Client: This site on very short patch repair endonuclease mixes charged side chains, small nonpolar patches and exposed backbone. How does an antibody Fv satisfy all three?

Target: MDIFTPEKRREVMQAIRGKDTTIEMMLRKKLWEKGYRYRKNYNKIVGKPDIVFPKYKIAIFCDSTFWHGYNWEEKKKRIGTNREYWIRKIEGNIERDKRINQELIAGGWIVLRFWETDIKKNLDDCIAKIEEAIQQRKSQINDG

Starting binder: VH: QVQLQESGPGLVKPSQTLSLTCSFSGFSLSTPGSGPGWIRQPSGKGLEWLAYISSDDFTAYNPSLKSRLTISKDTSKNQVSLKITSVTAADTAVYFCARDTSKGETYWGQGTLVTVSS VL: DIQMTQSTSSLSASVGDRVTITCRASQRIYFQLAWYQQKPGKAVKLLIYYASNLHSGVPSRFSGSGSGTDYTLTISSLQQEDFATYFCQQRLILLFTFGQGTKLEIK

A model of the two together, with the target as the first chain:
């Protein structure tokens, strides 16, 4: 069974080219409305996180379930079209995500990764987790 | 080969300040993305992170102990220090220094026992 | 903070046994989990990082698995030197909390 419907393939190709995707904007807009001030497109650290709070060392990634290997072992079995290309591409992303997370964490960063489905379905829960991370970091630092 | 060596007083009286030092070899404290910290383990109990300091001087403390903790580093000596003020018997523990790699591995020192007793 | 729970505090086993030790996080930790071995009077040793990666020099009889909130350390054929206390640690949010430990004892 091929995980690439024509509609999904079209959506995937659009996502390759885009920054400020719909799911990023959902998360950023809600944070801004609640009074949080973050950086977007912050390229001073590895991984190009979608949302960054430098003061608290919090880096946030909004992960496509397709590109970042949600349920990958099951999905890998179902790839039919251009199988070798897609397996190499997605497994490369998974490995890169691991390296980036480990590097950021070693540098003192809190790394939060939200699946696009979680953002779309449970936005308020995603926001609550970000707020929890901010409060936890505030309790840990001597805020200057 | 990365090595971490703790040094500390062994015995401290209640209300005094506990001072610990960790010396590193095979790892530079100025290396970006790698940060050392301190962990303790009271006898027969679990492990507890105390403090962390990154190469860019970001510090984080265990919130329940933050008011009594100070972590600092001396990059020229490749050393990290921890001070705990106003110690009590509850601060009796083995104290470890530790550092993370960018691969997500953690290296630990041998640990140094500190006993708080009158 | 993220609470790590090792539901079994002590486990008895014999040399040659297959042993599993479990660890549960209070929230999803995205494979940001490490396993450690500690023996009395000895340095703490890293066994597994990122849930399933074997640390250099660790025997292949050790393995890690799991996802979401539930993670497992497995020793496929227990050796005499494996009797120790085992800790899990979440590595998602600094400061990285530990499980209470599971002591593995000779039956």
């Amino acid at each position: 069974m091929d995980i690439f419907t024509p509609e999904k393939r079209r959506e995937v190709m659009q996502a390759i080219r885009g920054k400020d995707t719909t799911i990023e904007m959902m998360l950023r807009k809600k944070l801004w409305e609640k009074g949080y001030r973050y950086r977007k497109n912050y390229n001073k650290i590895v991984g190009k996180p979608d949302i960054v709070f430098p003061k608290y060392k919090i880096a946030i990634f909004c992960d496509s379930t397709f590109w970042h290997g949600y349920n990958w072992e099951e999905k890998k079995k179902r790839i039919g079209t251009n199988r070798e290309y897609w397996i190499r591409k997605i497994e490369g992303n998974i490995e890169r995500d691991k390296r980036i997370n480990q590097e950021l964490i070693a540098g003192g960063w809190i790394v939060l990764r939200f699946w696009e489905t979680d953002i779309k379905k449970n936005l308020d829960d995603c926001i609550a987790k970000i707020e929890e991370a901010i409060q936890q970091r505030k309790s840990q630092i001597n805020d200057g | 080969q990365v090595q971490l060596q703790e040094s500390g007083p062994g015995l401290v009286k209640p209300s005094q300040t506990l001072s610990l030092t960790c010396s590193f070899s095979g790892f530079s404290l100025s290396t970006p993305g790698s940060g050392p910290g301190w962990i303790r383990q009271p006898s027969g109990k679990g492990l507890e992170w105390l403090a962390y300091i990154s190469s860019d001087d970001f510090t984080a403390y265990n919130p329940s102990l933050k008011s009594r903790l100070t972590i600092s580093k001396d990059t020229s000596k490749n050393q990290v220090s921890l001070k705990i003020t106003s110690v009590t018997a509850a601060d009796t523990a083995v104290y470890f220094c530790a550092r993370d790699t960018s691969k997500g591995e953690t290296y630990w020192g041998q640990g140094t026992l500190v006993t708080v007793s009158s | 903070d993220i609470q790590m729970t090792q539901s079994t505090s002590s486990l008895s086993a014999s040399v040659g046994d297959r042993v599993t030790i479990t660890c549960r996080a209070s929230q999803r930790i995205y494979f940001q989990l490490a396993w450690y071995q500690q023996k009395p009077g000895k340095a703490v040793k890293l066994l597994i990082y990122y849930a399933s990666n074997l640390h250099s020099g660790v025997p292949s009889r050790f393995s890690g698995s799991g996802s979401g909130t539930d993670y497992t350390l497995t020793i496929s054929s227990l050796q005499q030197e494996d009797f120790a206390t085992y800790f899990c640690q979440q590595r998602l949010i600094l400061l990285f909390t530990f499980g209470q430990g599971t002591k593995l004892e000779i039956k």

Consultant: We can compare mutants with the parent sequence, meaning the best design so far. All structures and binding effects here are computed predictions, not experimental findings. Numbering is sequential along each chain; binder residues are marked VH or VL, and the rest are the target's.

Client: Tell me whether VH Phe58Ile affects binding.

Consultant: It seems to: predicted binding weakens greatly. In the parent sequence, this CDR-H2 ring rests against Lys57, Arg137 and Ile141, whereas the mutant cannot be placed reliably. A smaller, branched side chain probably cannot span that surface.

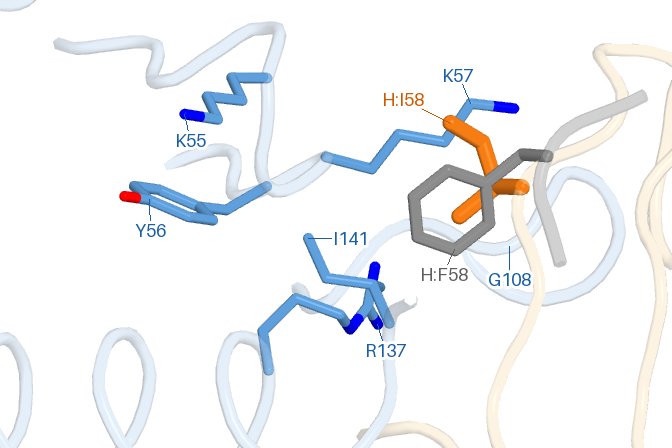
VH Phe58Ile is overlaid on the parent pose, with the old side chain gray, the new one orange and target residues, including Lys57, Arg137 and Ile141, blue. These views use one predicted model apiece and draw its polar contacts as dashes; the text goes by what most predictions agree on, which may be fewer bonds.

Client: If the binder carries VL Leu95Pro, does binding get stronger?

Consultant: No, it is predicted to weaken sharply, with no dependable binding geometry. The leucine only grazes Gln140, but neighbouring VL Leu94 hydrogen-bonds to that residue through its backbone. Proline may distort this stretch of CDR-L3.

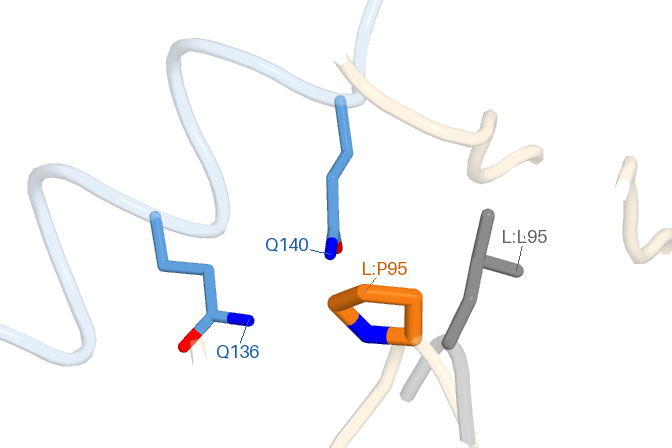
VL Leu95Pro is overlaid on the parent pose beside target Gln136 and Gln140.

Client: What is the expected outcome of VH Pro32Ser?

Consultant: Probably unchanged binding. Neither residue keeps hold of the target from this CDR-H1 position. VH Lys66 gains a hydrogen bond to the Lys138 backbone without evident benefit, so the proline stays.

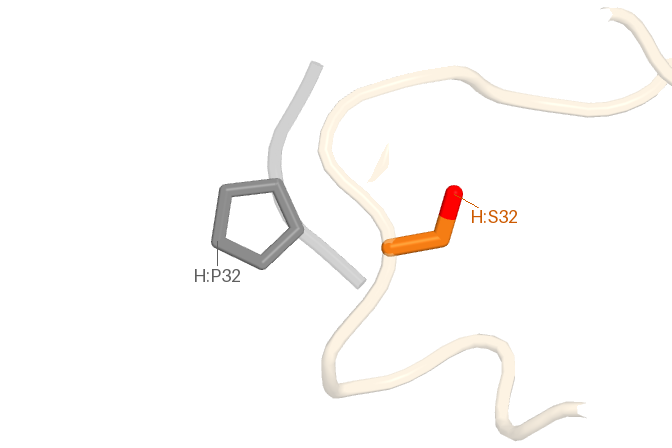
VH Pro32Ser appears with no target residue close enough to draw.

Client: Tell me whether VH Tyr61Arg affects binding.

Consultant: It seems to: modelled binding is far weaker. The tyrosine shares a backbone-to-backbone hydrogen bond with Gln140, and the mutant's placement is uncertain. Arginine has the same backbone groups, so that bond alone doesn't explain the loss.

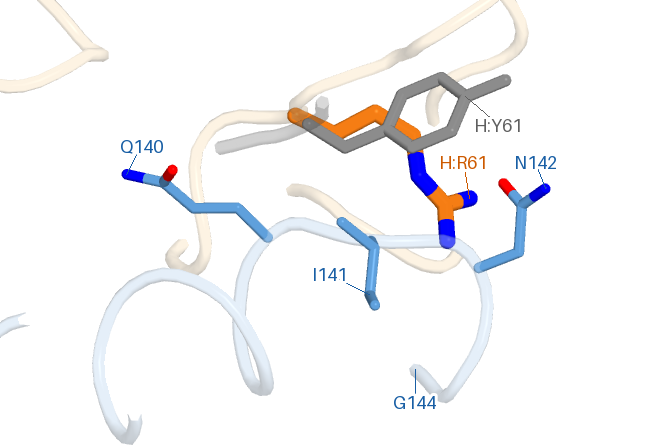
VH Tyr61Arg is shown with target Gln140, Ile141 and Asn142.

Client: With VL Tyr30Asp, does binding get stronger?

Consultant: Yes, it is predicted to, and this mutant becomes the parent sequence. The CDR-L1 tyrosine hydrogen-bonds to the Arg113 backbone, while aspartate makes no lasting contact. Longer-range attraction to that arginine is plausible, but direct contacts don't explain the gain.

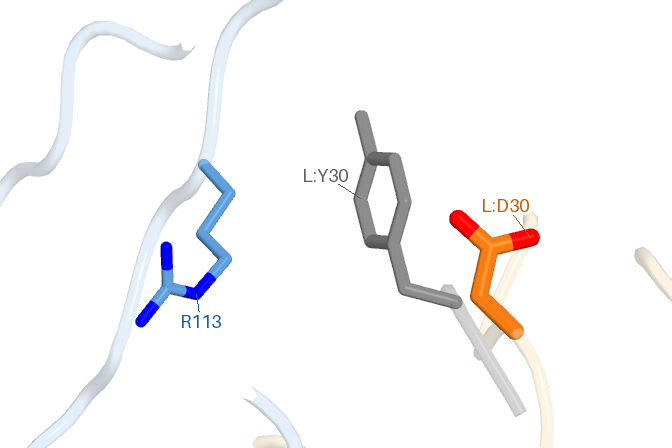
VL Tyr30Asp is shown with target Arg113.

Client: What should I expect from VH Gly33Gln/VL Arg91Ile?

Consultant: Diminished binding is predicted. Glutamine trades glycine's backbone hydrogen bond with Gly107 for packing against Glu103, while either residue at VL 91 only brushes Ile105. VH Tyr52 and VH Asp100 lose their packing against Gly107 and Ala106, respectively. Neither mutation can be blamed alone.

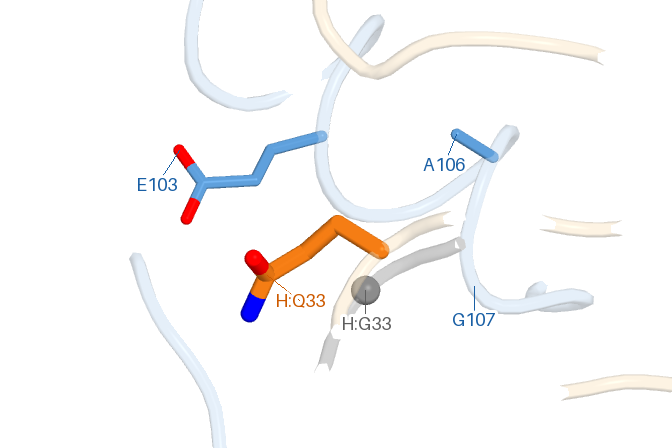
VH Gly33Gln is shown with target Glu103, Ala106 and Gly107.

Client: Does VH Lys103Gly affect binding?

Consultant: It seems to: computed binding weakens. Both residues merely skim Gln102, and VL Tyr50 even gains contact there, so the contacts offer little explanation. Glycine may leave CDR-H3 too flexible.

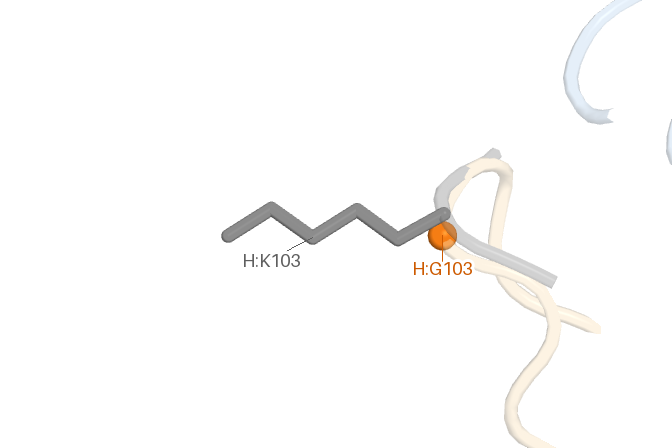
VH Lys103Gly appears without any target residue in drawing range.

Client: If the binder carries VH Gly33Glu, does it bind more strongly?

Consultant: No, predicted binding stays about the same. The backbone bond to Gly107 goes, as does VH Tyr52's packing there, and glutamate hardly reaches Ala106. Those lost contacts appear dispensable here.

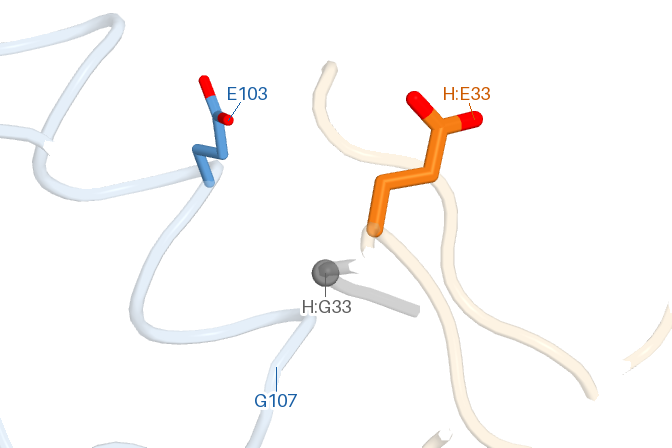
VH Gly33Glu is shown with target Glu103 and Gly107.

Client: What is the expected outcome of VH Ser102Asn?

Consultant: Probably diminished binding. Asparagine lies against Glu103 as serine does, but the model loses VH Tyr52's contact with Gly107 and VH Asp100's with Ala106. The cost may come from unsettling nearby packing.

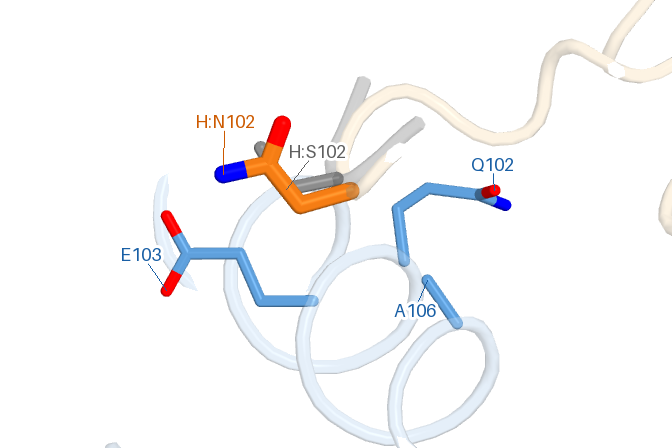
VH Ser102Asn is shown with target Gln102, Glu103 and Ala106.

Client: Tell me whether VH Asp100Val affects binding.

Consultant: It seems to: predicted binding improves, and valine joins the parent sequence. Both CDR-H3 residues sit against Ala106, but valine presumably suits its methyl group without the cost of burying a charge. VL Tyr50 also gains packing against Gln102.

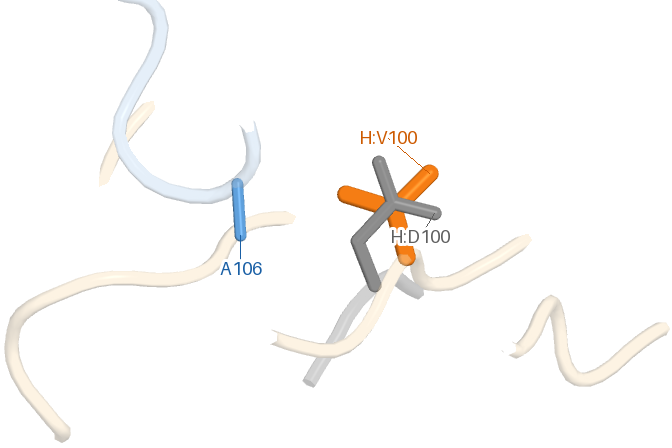
VH Asp100Val is shown with target Ala106.

Client: Does VH Ser34Phe make binding stronger?

Consultant: No, it is predicted to weaken greatly. Serine lightly touches Ala106 and Gly107, whereas phenylalanine presses against Ala106. VH Gly33 loses its bond to Gly107, and VH Tyr52 its hydrogen bonds to the Ala106 and Gly108 backbone. The ring probably wedges these surfaces apart.

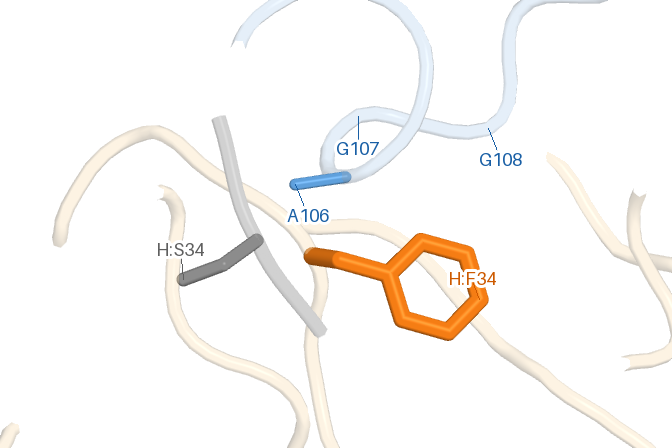
VH Ser34Phe is shown with target Ala106, Gly107 and Gly108.

Client: What is the outlook for VH Ser54Glu?

Consultant: Much weaker predicted binding, with no trustworthy pose. This CDR-H2 serine sits at the edge of Lys57 and Gly107. Glutamate could in principle pair with the lysine, but may be too large this close to the target backbone.

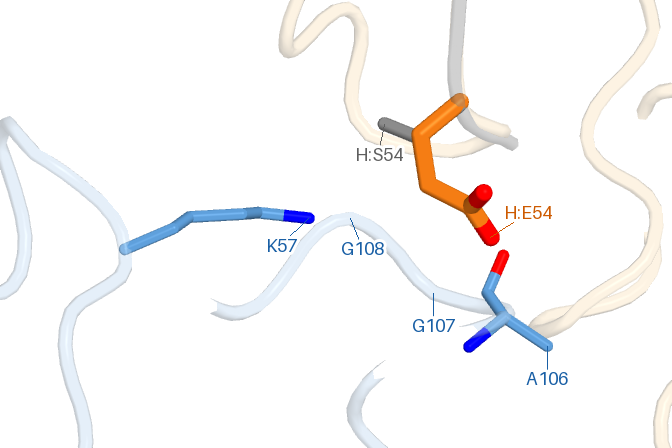
VH Ser54Glu is overlaid on the parent pose near target Lys57 and Gly107.

Client: Tell me whether VH Ser102Lys affects binding.

Consultant: It doesn't appear to in the predictions, so serine stays. Lysine keeps the packing against Glu103 and adds a salt bridge to it, while VL Gln32 gains a hydrogen bond to Gln102. Stripping water from the charges may cancel the benefit. Since lysine fits, size alone cannot explain asparagine's result.

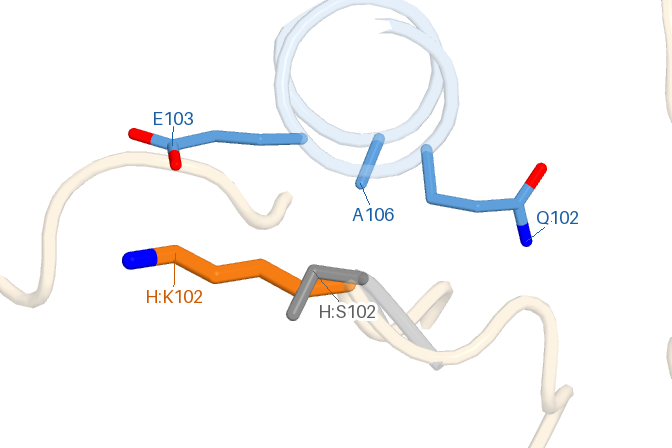
VH Ser102Lys is shown with target Gln102, Glu103 and Ala106.

Client: If the binder carries VH Thr106Ile, does binding strengthen?

Consultant: No, modelled binding stays about level. Neither residue engages the target steadily. Elsewhere, VH Phe58 gains contact with Tyr56 while contacts with Gln102, Gly107 and Gly108 are lost, with no clear net effect.

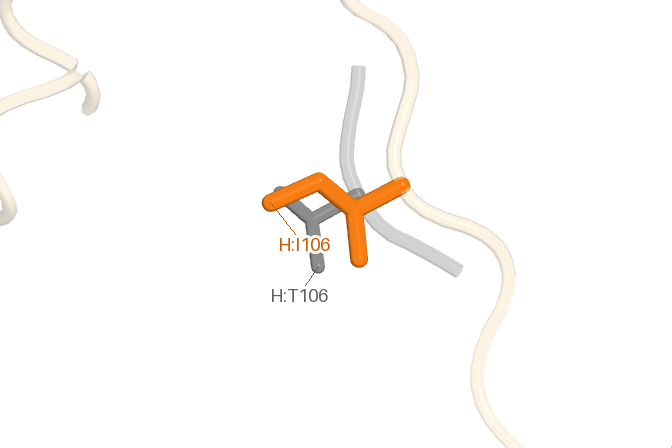
VH Thr106Ile appears with no target residue near enough to include.

Client: What is the expected outcome of VH Gly33Asn/VH Pro36Met?

Consultant: Improved binding is predicted, and both enter the parent sequence. Asparagine exchanges the Gly107 backbone bond for packing against Glu103; neither residue at VH 36 holds a target contact. VH Ser54 settles against Gly107, while VH Tyr52 lets go of Gly108. CDR-H1 may be reshaped, but the credit cannot be divided.

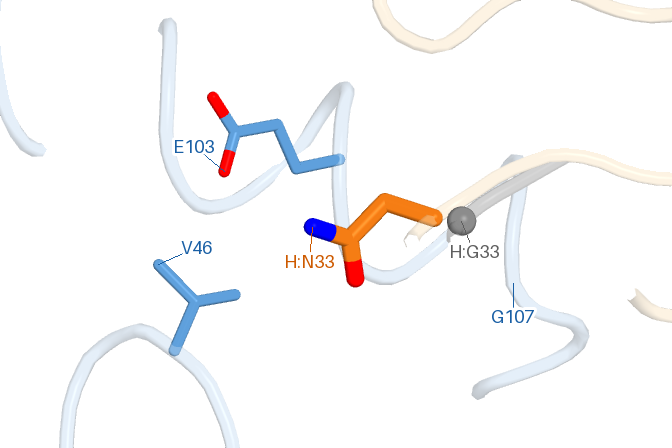
VH Gly33Asn is shown with target Val46, Glu103 and Gly107.

Client: Does VH Thr59Leu affect binding?

Consultant: It isn't predicted to, and threonine remains. Both side chains only graze Gln140 and Ile141, so the extra nonpolar surface seems to go unused. VL Tyr50 loses its Gln102 contact without apparent cost.

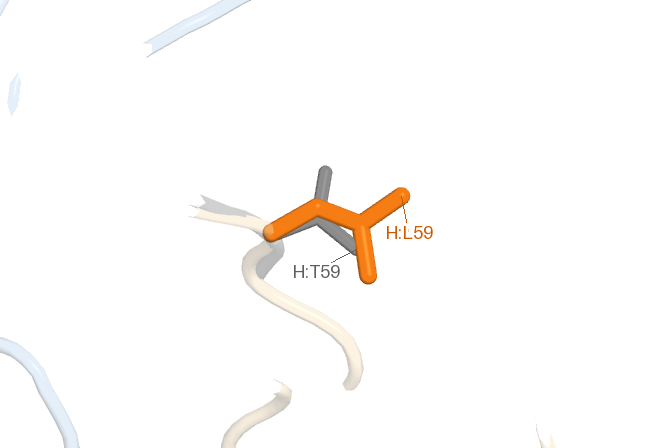
VH Thr59Leu appears without target residues, none being in drawing range.

Client: With VH Asn33Gly/VL Ile93Asn, does binding get stronger?

Consultant: No, it is expected to weaken instead. Glycine gives up the packing against Glu103. The new VL asparagine still meets Ile110 and adds a hydrogen bond to Gln136, but the backbones of VH Lys103 and VL Leu94 lose their bonds to Gln102 and Gln140, respectively. Either mutation, or both, could be responsible.

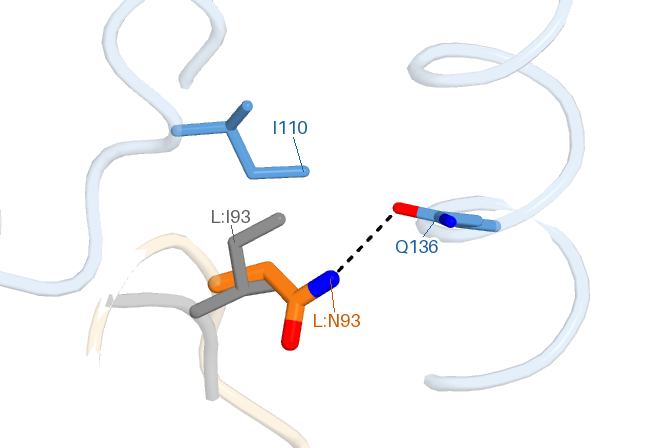
VL Ile93Asn is shown with target Ile110 and Gln136.

Client: Which design ranks best overall?

Consultant: The one carrying VH Gly33Asn/VH Pro36Met/VH Asp100Val/VL Tyr30Asp. Its predicted binding is far better than the starting binder's, and its interface is modelled with confidence.

Its sequence is: VH: QVQLQESGPGLVKPSQTLSLTCSFSGFSLSTPNSGMGWIRQPSGKGLEWLAYISSDDFTAYNPSLKSRLTISKDTSKNQVSLKITSVTAADTAVYFCARVTSKGETYWGQGTLVTVSS VL: DIQMTQSTSSLSASVGDRVTITCRASQRIDFQLAWYQQKPGKAVKLLIYYASNLHSGVPSRFSGSGSGTDYTLTISSLQQEDFATYFCQQRLILLFTFGQGTKLEIK

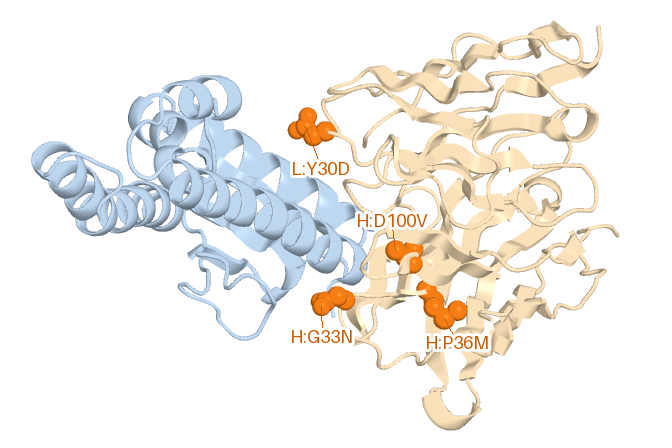
The final complex shows the target in pale blue and the binder in pale orange, with side chains that differ from the start as orange spheres.

Client: So what does this target want from a binder?

Consultant: The predictions favor a close fit around Ala106 and Gly107: nonpolar valine at VH 100, small residues at VH 34 and VH 54, and VH Tyr52 bonding to the target backbone. They favor an aromatic ring at VH 58 across Lys57, Arg137 and Ile141, along with aspartate at VL 30 and VH Asn33 paired with VH Met36.

In the modelled interface, VH Tyr61 and VL Leu94 hold Gln140 through their backbones. VH Asp56 pairs with Lys57, VH Lys66 bonds to the backbone around Ser139, and VL Phe96 covers Ile105, though no mutant tests these three.

The predictions argue against bulk beside Gly107, arginine at VH 61, asparagine at VH 102, glycine at VH 103 and proline at VL 95. An added salt bridge or hydrogen bond does not by itself ensure better predicted binding.